Designing a nanobody against a RelE/ParE family toxin

The target is a type II toxin-antitoxin system toxin of the RelE/ParE family, or possibly one domain of it, from an unclassified Sphingomonas. The site spans helices and the strand near its N-terminus, mixing hydrophobic and charged side chains.

Target sequence: MRLLWETKARNELRAILDYIGDRNVSAAARMEDAIFGTVEMVLRNPFMYRPGRVRGTREAVAHPNYVIVYKADDDTVTILAVLHARQRYP

Starting nanobody: QVQLQESGGGLVQPGGSLRLSCAASGDVSRIFSVGWYRQSPGKQRELVATIYRLGVTSHVYSVKGRFTISRENAKNAWYLQMNSLKPEDTGVYYCHALTRDLLESWGQGTQVTVSS

Co-folded model of the target and the binder:
């Protein structure tokens, strides 16, 4: 599976990790590990996670507070967003 | 930052084999994935294979069964074993790394030429 990150998702990830890291570097490192561990599990099983709120997308819970929104086809996973779990979307 | 150096390219006859190596230095502990890309003259750089941090691998259809990506963690090195080479495999092969801060690093490339 090829992995792509949309610009929005890249910015969201950086903002989340910067916010946490400004307060607690160890917590940011643990969150980073959780998010990227979840991304790799998505790459192993891209169709096992629940449908997202937008047609054609899926959600993977990386942490109780954070959700990864992605889409997948036969050869590519695209990370569309990294959101706080209570954040509204689209 | 991560620095990448490829090696192992060369001239080989059709049906032959080559093993490409990619050595990484710098901030290697943050590498999430390493991939091999290739570029034929007049074409865009295309993905060939990727290996992810927890060992998931992916190969494009045209090389599946012939090429194998692997890694050696102790040496911070990644390999592309290329078997049953065809003239269409000719191109410059680039190592690519994505780190967990989503920065990309590229090697300078190694030439692979498959011809009679």
């Amino acid at each position: 599976m090829r992995l792509l990150w949309e610009t929005k998702a890249r910015n969201e990830l950086r903002a989340i990790l910067d916010y946490i890291g400004d307060r607690n570097v160890s917590a940011a490192a643990r969150m980073e590990d959780a998010i990227f561990g979840t991304v790799e599990m998505v790459l192993r099983n891209p169709f096992m996670y629940r449908p997202g709120r937008v047609r054609g997308t899926r959600e993977a819970v990386a942490h109780p507070n954070y959700v990864i929104v992605y889409k997948a086809d036969d050869d590519t996973v695209t990370i569309l967003a990294v959101l706080h779990a209570r954040q509204r979307y689209p | 930052q991560v620095q990448l150096q490829e090696s192992g390219g060369g001239l080989v006859q059709p049906g032959g084999s080559l093993r490409l190596s990619c050595a990484a230095s710098g901030d290697v502990s943050r590498i999430f994935s390493v991939g091999w890309y290739r570029q034929s003259p007049g074409k865009q750089r295309e993905l060939v294979a990727t290996i992810y941090r927890l060992g998931v691998t992916s190969h494009v259809y045209s090389v599946k069964g012939r090429f194998t990506i692997s890694r050696e963690n102790a040496k911070n090195a990644w390999y592309l074993q290329m078997n049953s080479l065809k003239p269409e495999d000719t191109g410059v092969y680039y190592c690519h790394a994505l780190t967990r801060d989503l920065l990309e690093s590229w090697g300078q490339g190694t030439q692979v030429t498959v011809s009679s």

Residues are numbered sequentially along each chain, without an antibody numbering scheme. Nothing here is measured in a lab: every structure and every outcome is a computed prediction.

At the start, the binder's CDR1 lies against the target's L3, E32 and F36, CDR2 near its M1, E40 and R44, and CDR3 across its W5, R10, L13 and F36. Every replacement is in the binder, and each mutant is built from and compared with the current lead, initially this nanobody.

1. Should we expect D101→S to leave binding intact, or change it? Change it for the better, the prediction says. This CDR3 residue only grazes the target's R14, as aspartate or as serine, so the contacts do not explain the gain. The mutant becomes the current lead.

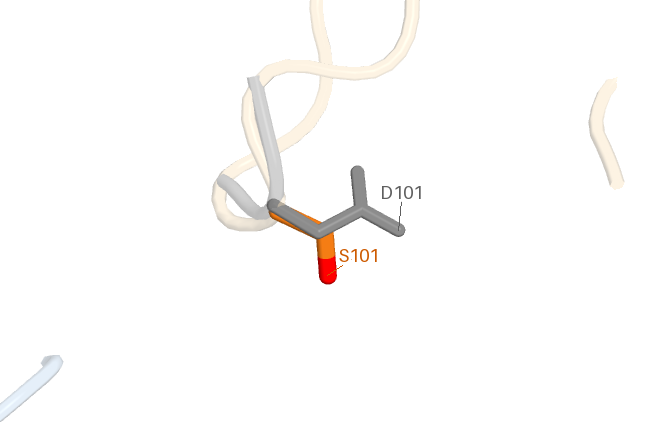
D101→S, with the old side chain gray and the new one orange; target residues are blue in the close-ups, but none is near enough to draw here. In every panel, a dashed line is a polar contact in that particular model; the text goes by what most predictions agree on, which may be fewer bonds.

2. Would the binder bind better or worse after L102→F? Better, by prediction. In CDR3, leucine packs against the target's W5, R10, L13 and F36, with a backbone hydrogen bond to R10. Phenylalanine keeps only the packing on W5, R10 and L13, but its broad, flat ring may fit that patch more snugly. F102 is carried forward.

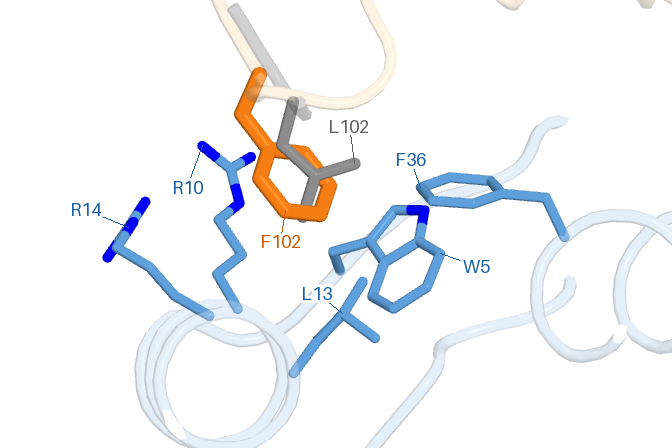
L102→F among the target's W5, R10, L13, R14 and F36.

3. Do F32→T, Y52→R and F102→L together make the binder stickier? No, it is predicted to be far less sticky, with no reliable bound arrangement. In the current lead, CDR1's F32 rests on the target's L3, F36 and E40, while CDR2's Y52 covers L3, E40 and L43 and hydrogen-bonds to M1's backbone. Removing these rings along with F102's probably strips away much nonpolar packing, though no single replacement can be blamed.

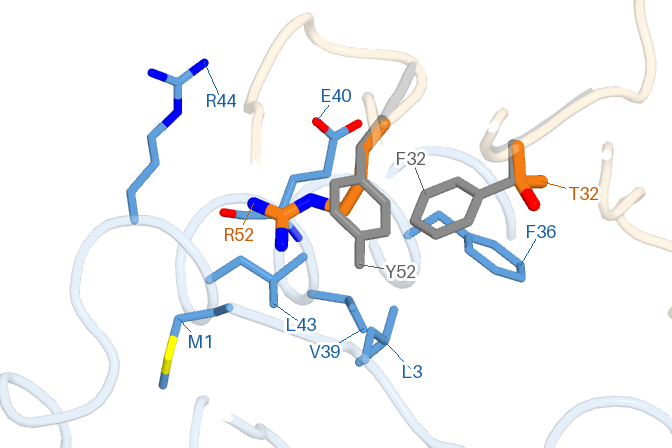
Y52→R and F32→T, laid onto the earlier design's pose, near the target's L3, F36, E40 and L43.

4. Would a mutant with F32→I, R100→I and F102→W be preferred over the current lead? No, the lead is predicted to bind far better. Isoleucine at binder position 32 keeps only the target's F36. At CDR3 position 100, isoleucine reaches the target's L17 but gives up arginine's salt bridges to E32 and D33. Tryptophan retains the packing partners of F102. Lost packing and lost charge pairing are both plausible causes.

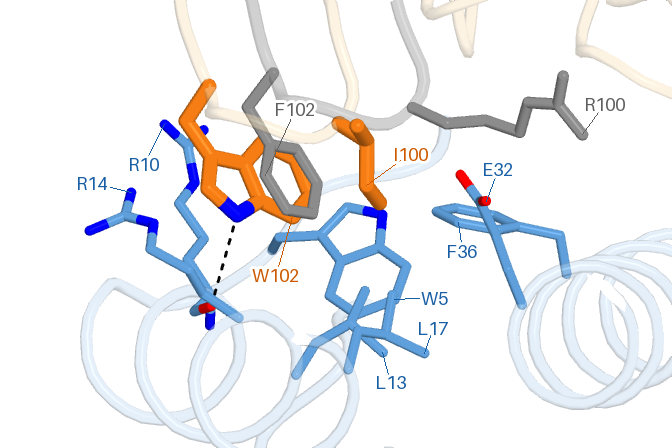
F102→W and R100→I with the target's W5, R10, L13, L17, E32 and F36.

5. What is the expected outcome of S58→D? Probably unchanged binding. Either CDR2 residue packs on the target's M1 and hydrogen-bonds to its backbone, although the binder's Y52 loses its own bond there. The added charge brings no evident benefit, and serine stays.

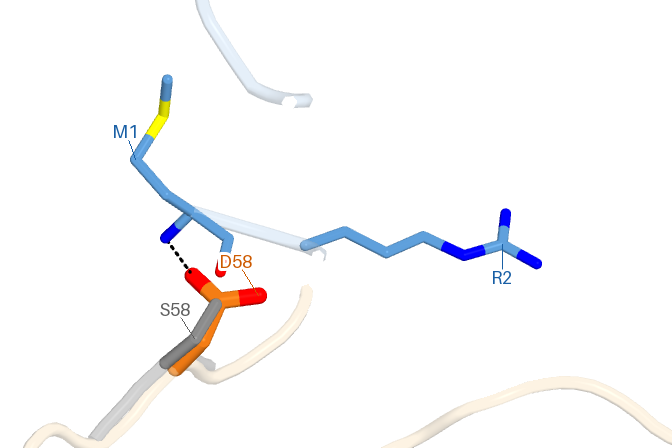
S58→D beside the target's M1 and R2.

6. Should we expect R53→S, S58→D and S101→D to leave binding intact, or change it? The prediction is a change for the better. At CDR2 position 53, serine keeps the backbone hydrogen bond to the target's E40 and adds one through its hydroxyl, a good partner for a carboxylate. Positions 58 and 101 keep their contacts. That makes S53 a plausible contributor, but it is never tested alone. All three enter the current lead, undoing the first replacement.

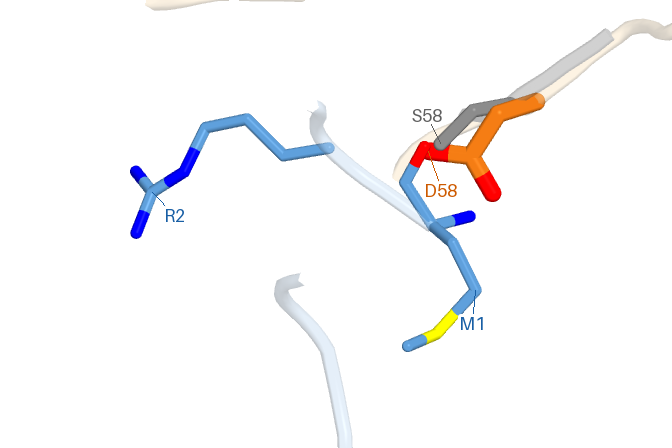
S58→D, one of this mutant's replacements, next to the target's M1 and R2.

7. Would binding be better or worse after R100→Q? Worse, according to the model. Glutamine still packs on the target's E32 and F36 and hydrogen-bonds to E32, but it cannot form salt bridges with E32 and D33. This acidic patch seems to favor a positive charge, and arginine stays.

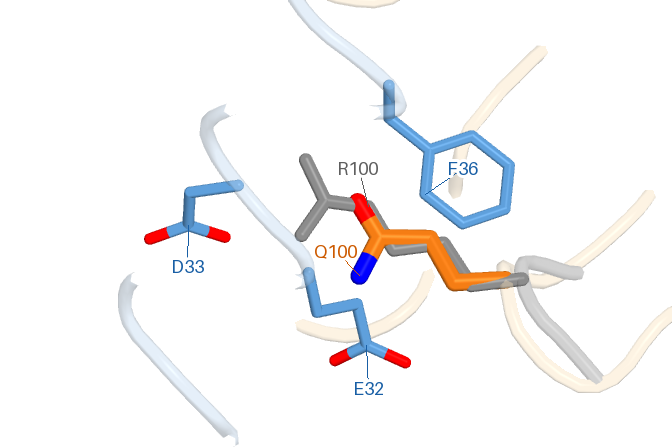
R100→Q facing the target's E32, D33 and F36.

8. Does L54→Q make the binder stickier? No, it is predicted to be about equally sticky. Both CDR2 residues pack on the target's E40 and make a backbone hydrogen bond to it, and glutamine adds one to R44. Backbone bonds need no particular side chain, which may explain the tolerance. The lead keeps leucine.

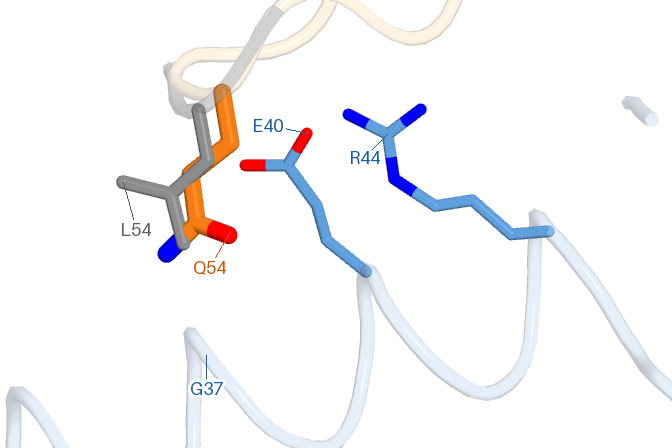
L54→Q near the target's G37, E40 and R44.

9. Would the Y52→S mutant be preferred for engaging the target? No, the current lead is predicted to bind far better. Serine hydrogen-bonds to the target's E40 and still packs there, but loses tyrosine's reach to L3, L43 and the backbone of M1. The binder's S53 also loses its backbone bond to E40. In this setting, nothing appears to make up for the missing ring.

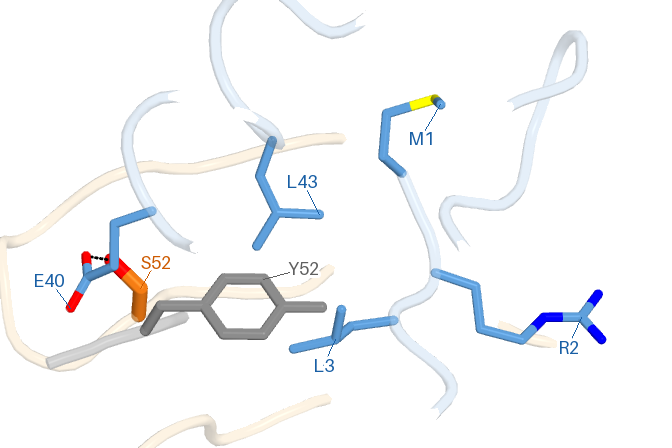
Y52→S with the target's M1, L3, E40 and L43.

10. What is the expected outcome of Y52→S, L54→Q and L98→V together? Probably improved binding. The binder's S52 again hydrogen-bonds to the target's E40, and Q54 makes backbone bonds to E40 and R44. Position 98, in CDR3, has no persistent target contact before or after.

The neighbors shift, however. The binder's V56 now packs on the target's M1 and L43, and F32 trades E40 for W5, while D58 loses its bond to M1's backbone. This repacking may compensate for the tyrosine. Alone, Y52→S is predicted to be very harmful and L54→Q neutral, and L98→V is never isolated, so the gain belongs to the combination. It becomes the current lead.

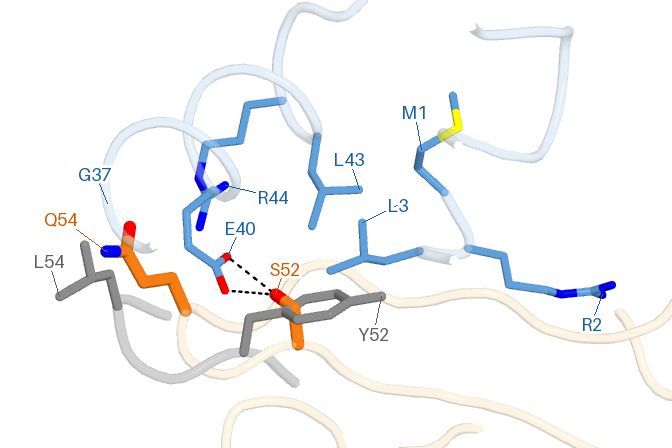
Y52→S and L54→Q with the target's M1, L3, E40, L43 and R44.

11. Should we expect Q54→S to leave binding intact, or change it? Leave it intact, the model suggests. Serine keeps the backbone bonds to the target's E40 and R44 and adds side-chain bonds to both, while the binder's D101 loses a backbone bond to R14. Extra hydrogen bonds need not pay, since they often just replace bonds to water. Glutamine stays.

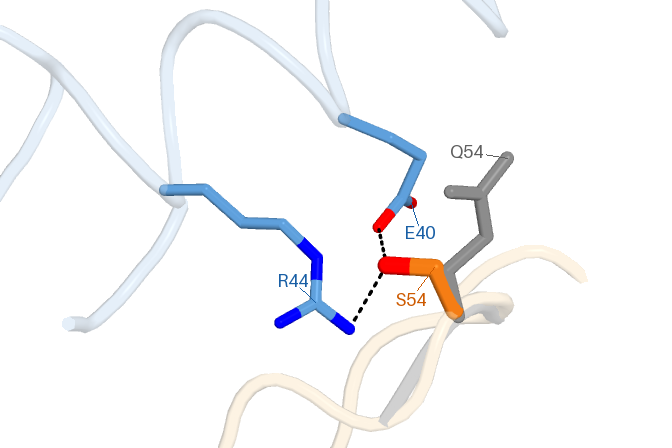
Q54→S between the target's E40 and R44.

12. Would the binder do better or worse after F102→H? Far worse, apparently: the prediction finds no dependable pose. Histidine is also a ring, but a smaller and more polar one, and it probably suits the greasy surface of the target's W5 and L13 poorly. Phenylalanine stays.

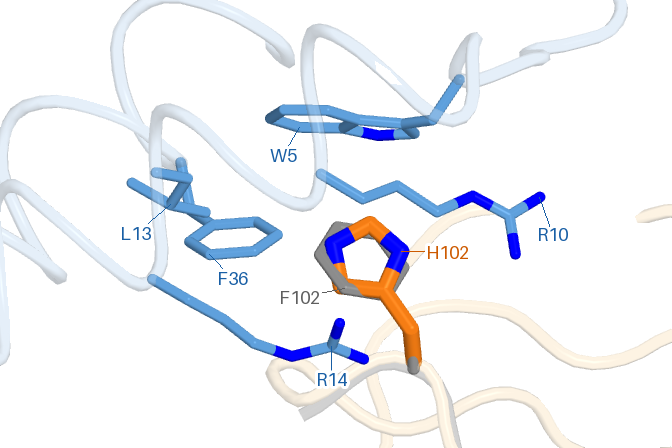
F102→H, laid onto the earlier design's pose, among the target's W5, R10 and L13.

13. Does Q54→R make the binder stickier? No, less sticky by prediction. Arginine keeps the packing on the target's E40 and the backbone bond to R44, but the backbone bond to E40 goes, as does the packing of the binder's V56 on M1. A long, positive side chain may sit badly beside the target's R44, where neutral leucine, glutamine and serine are tolerated. The lead is unchanged.

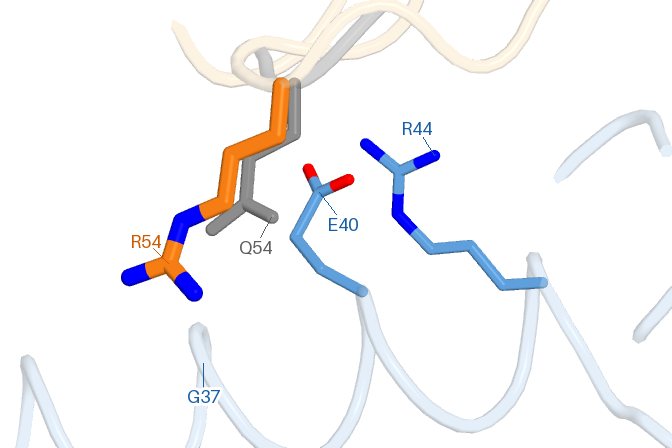
Q54→R near the target's G37, E40 and R44.

14. Would a mutant with S52→K, Q54→Y and F102→D be preferred? No, the current lead is predicted to bind far better, and the mutant cannot be placed with confidence. Larger side chains may crowd CDR2 around the target's E40, while aspartate puts a charge where a ring packed on W5 and L13. Their separate effects are unknown.

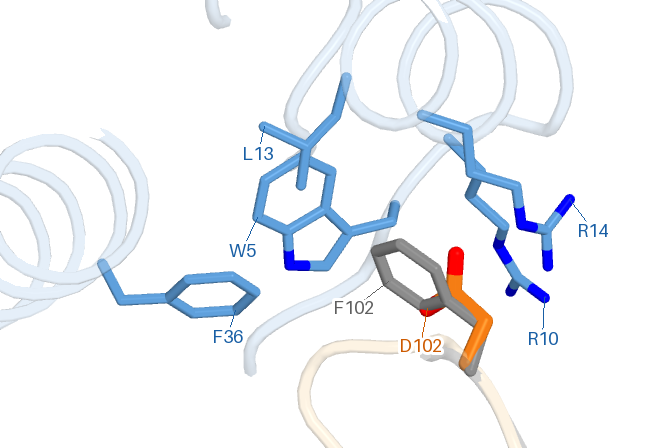
F102→D, laid onto the earlier design's pose, by the target's W5, R10 and L13.

15. What is the expected outcome of F102→L alone? Probably much diminished binding, with no trustworthy pose. Leucine did pack against the target's W5, R10 and L13 in the starting nanobody, so it is not forbidden here. The remodelled interface seems to depend more heavily on phenylalanine, which stays.

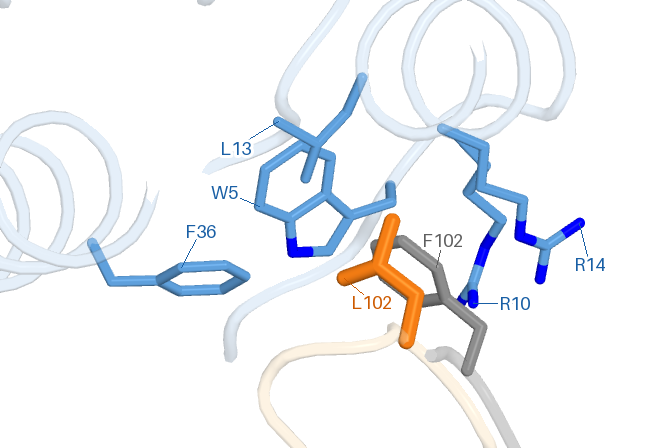
F102→L with the target's W5, R10, L13 and F36.

16. Should we expect R30→S, S52→D and S53→N to leave binding intact, or change it? Change it much for the worse, says the prediction, which settles on no convincing complex. CDR1's R30 had formed a salt bridge with the target's E32, and both serines had hydrogen-bonded to E40. Losing that bridge could hurt, as could placing aspartate beside a glutamate, but this mutant cannot separate the causes.

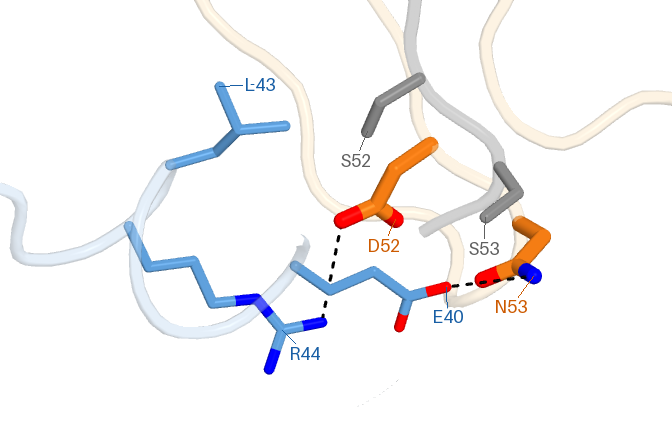
S52→D and S53→N near the target's E40, L43 and R44.

17. Would binding be better or worse after D101→L? Far worse, as modelled. Aspartate in the current lead makes a backbone hydrogen bond to the target's R14, despite lying near the like-charged E32. Leucine only brushes R14. Elsewhere, the binder's F32 leaves the target's W5, framework L47 leaves R2, and S53 loses its backbone bond to E40. Since serine did well here earlier, the trouble may be leucine's greasy bulk more than the lost charge. Aspartate stays.

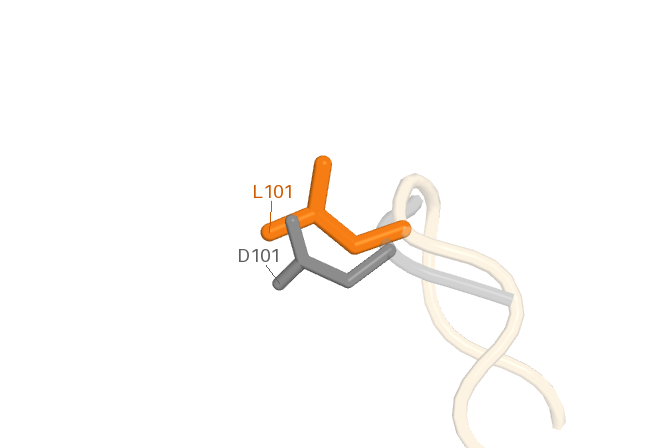
D101→L, with no target residue close enough to be drawn.

18. Does R100→V make the binder stickier? No, it is predicted to be far less sticky, without a credible pose. Valine lacks both the charge that pairs with the target's E32 and D33 and the length that lies along F36. Glutamine, which keeps that packing, cost less in an earlier lead, so both features probably matter.

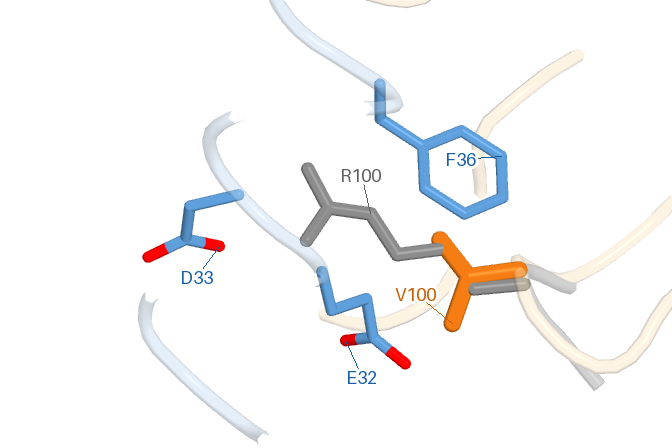
R100→V, laid onto the earlier design's pose, facing the target's E32, D33 and F36.

The best design overall is mutant 10, with a confidently modelled interface and far better predicted binding than the start. It carries Y52→S, R53→S, L54→Q, S58→D, L98→V and L102→F.

Final nanobody: QVQLQESGGGLVQPGGSLRLSCAASGDVSRIFSVGWYRQSPGKQRELVATISSQGVTDHVYSVKGRFTISRENAKNAWYLQMNSLKPEDTGVYYCHAVTRDFLESWGQGTQVTVSS

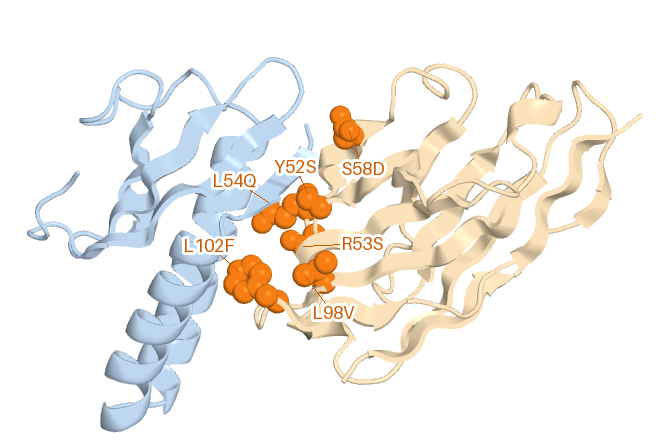
The whole final complex, with the target pale blue, the binder pale orange and the side chains that differ from the start as orange spheres.

What does this target want from a binder? The predictions favor phenylalanine at binder position 102, against the target's W5, R10 and L13, and arginine at 100, packed on F36 and paired with E32 and D33. The binder's F32, on the target's L3, W5 and F36, and R30, paired with E32, also look worth keeping, though neither is changed alone.

In CDR2, the favored arrangement has serines at 52 and 53 hydrogen-bonding to the target's E40, a neutral residue at 54, and V56 covering the target's M1, L43 and R44. In the final model, the binder's T57 pairs backbone to backbone with the target's M1, and D58 forms a salt bridge with R2. Position 101 appears to suit a small polar side chain.

The predictions argue against leucine or histidine in place of F102, an uncharged residue at 100, arginine at 54 and leucine at 101. They favor serine over tyrosine at 52 only when it arrives with its accompanying replacements.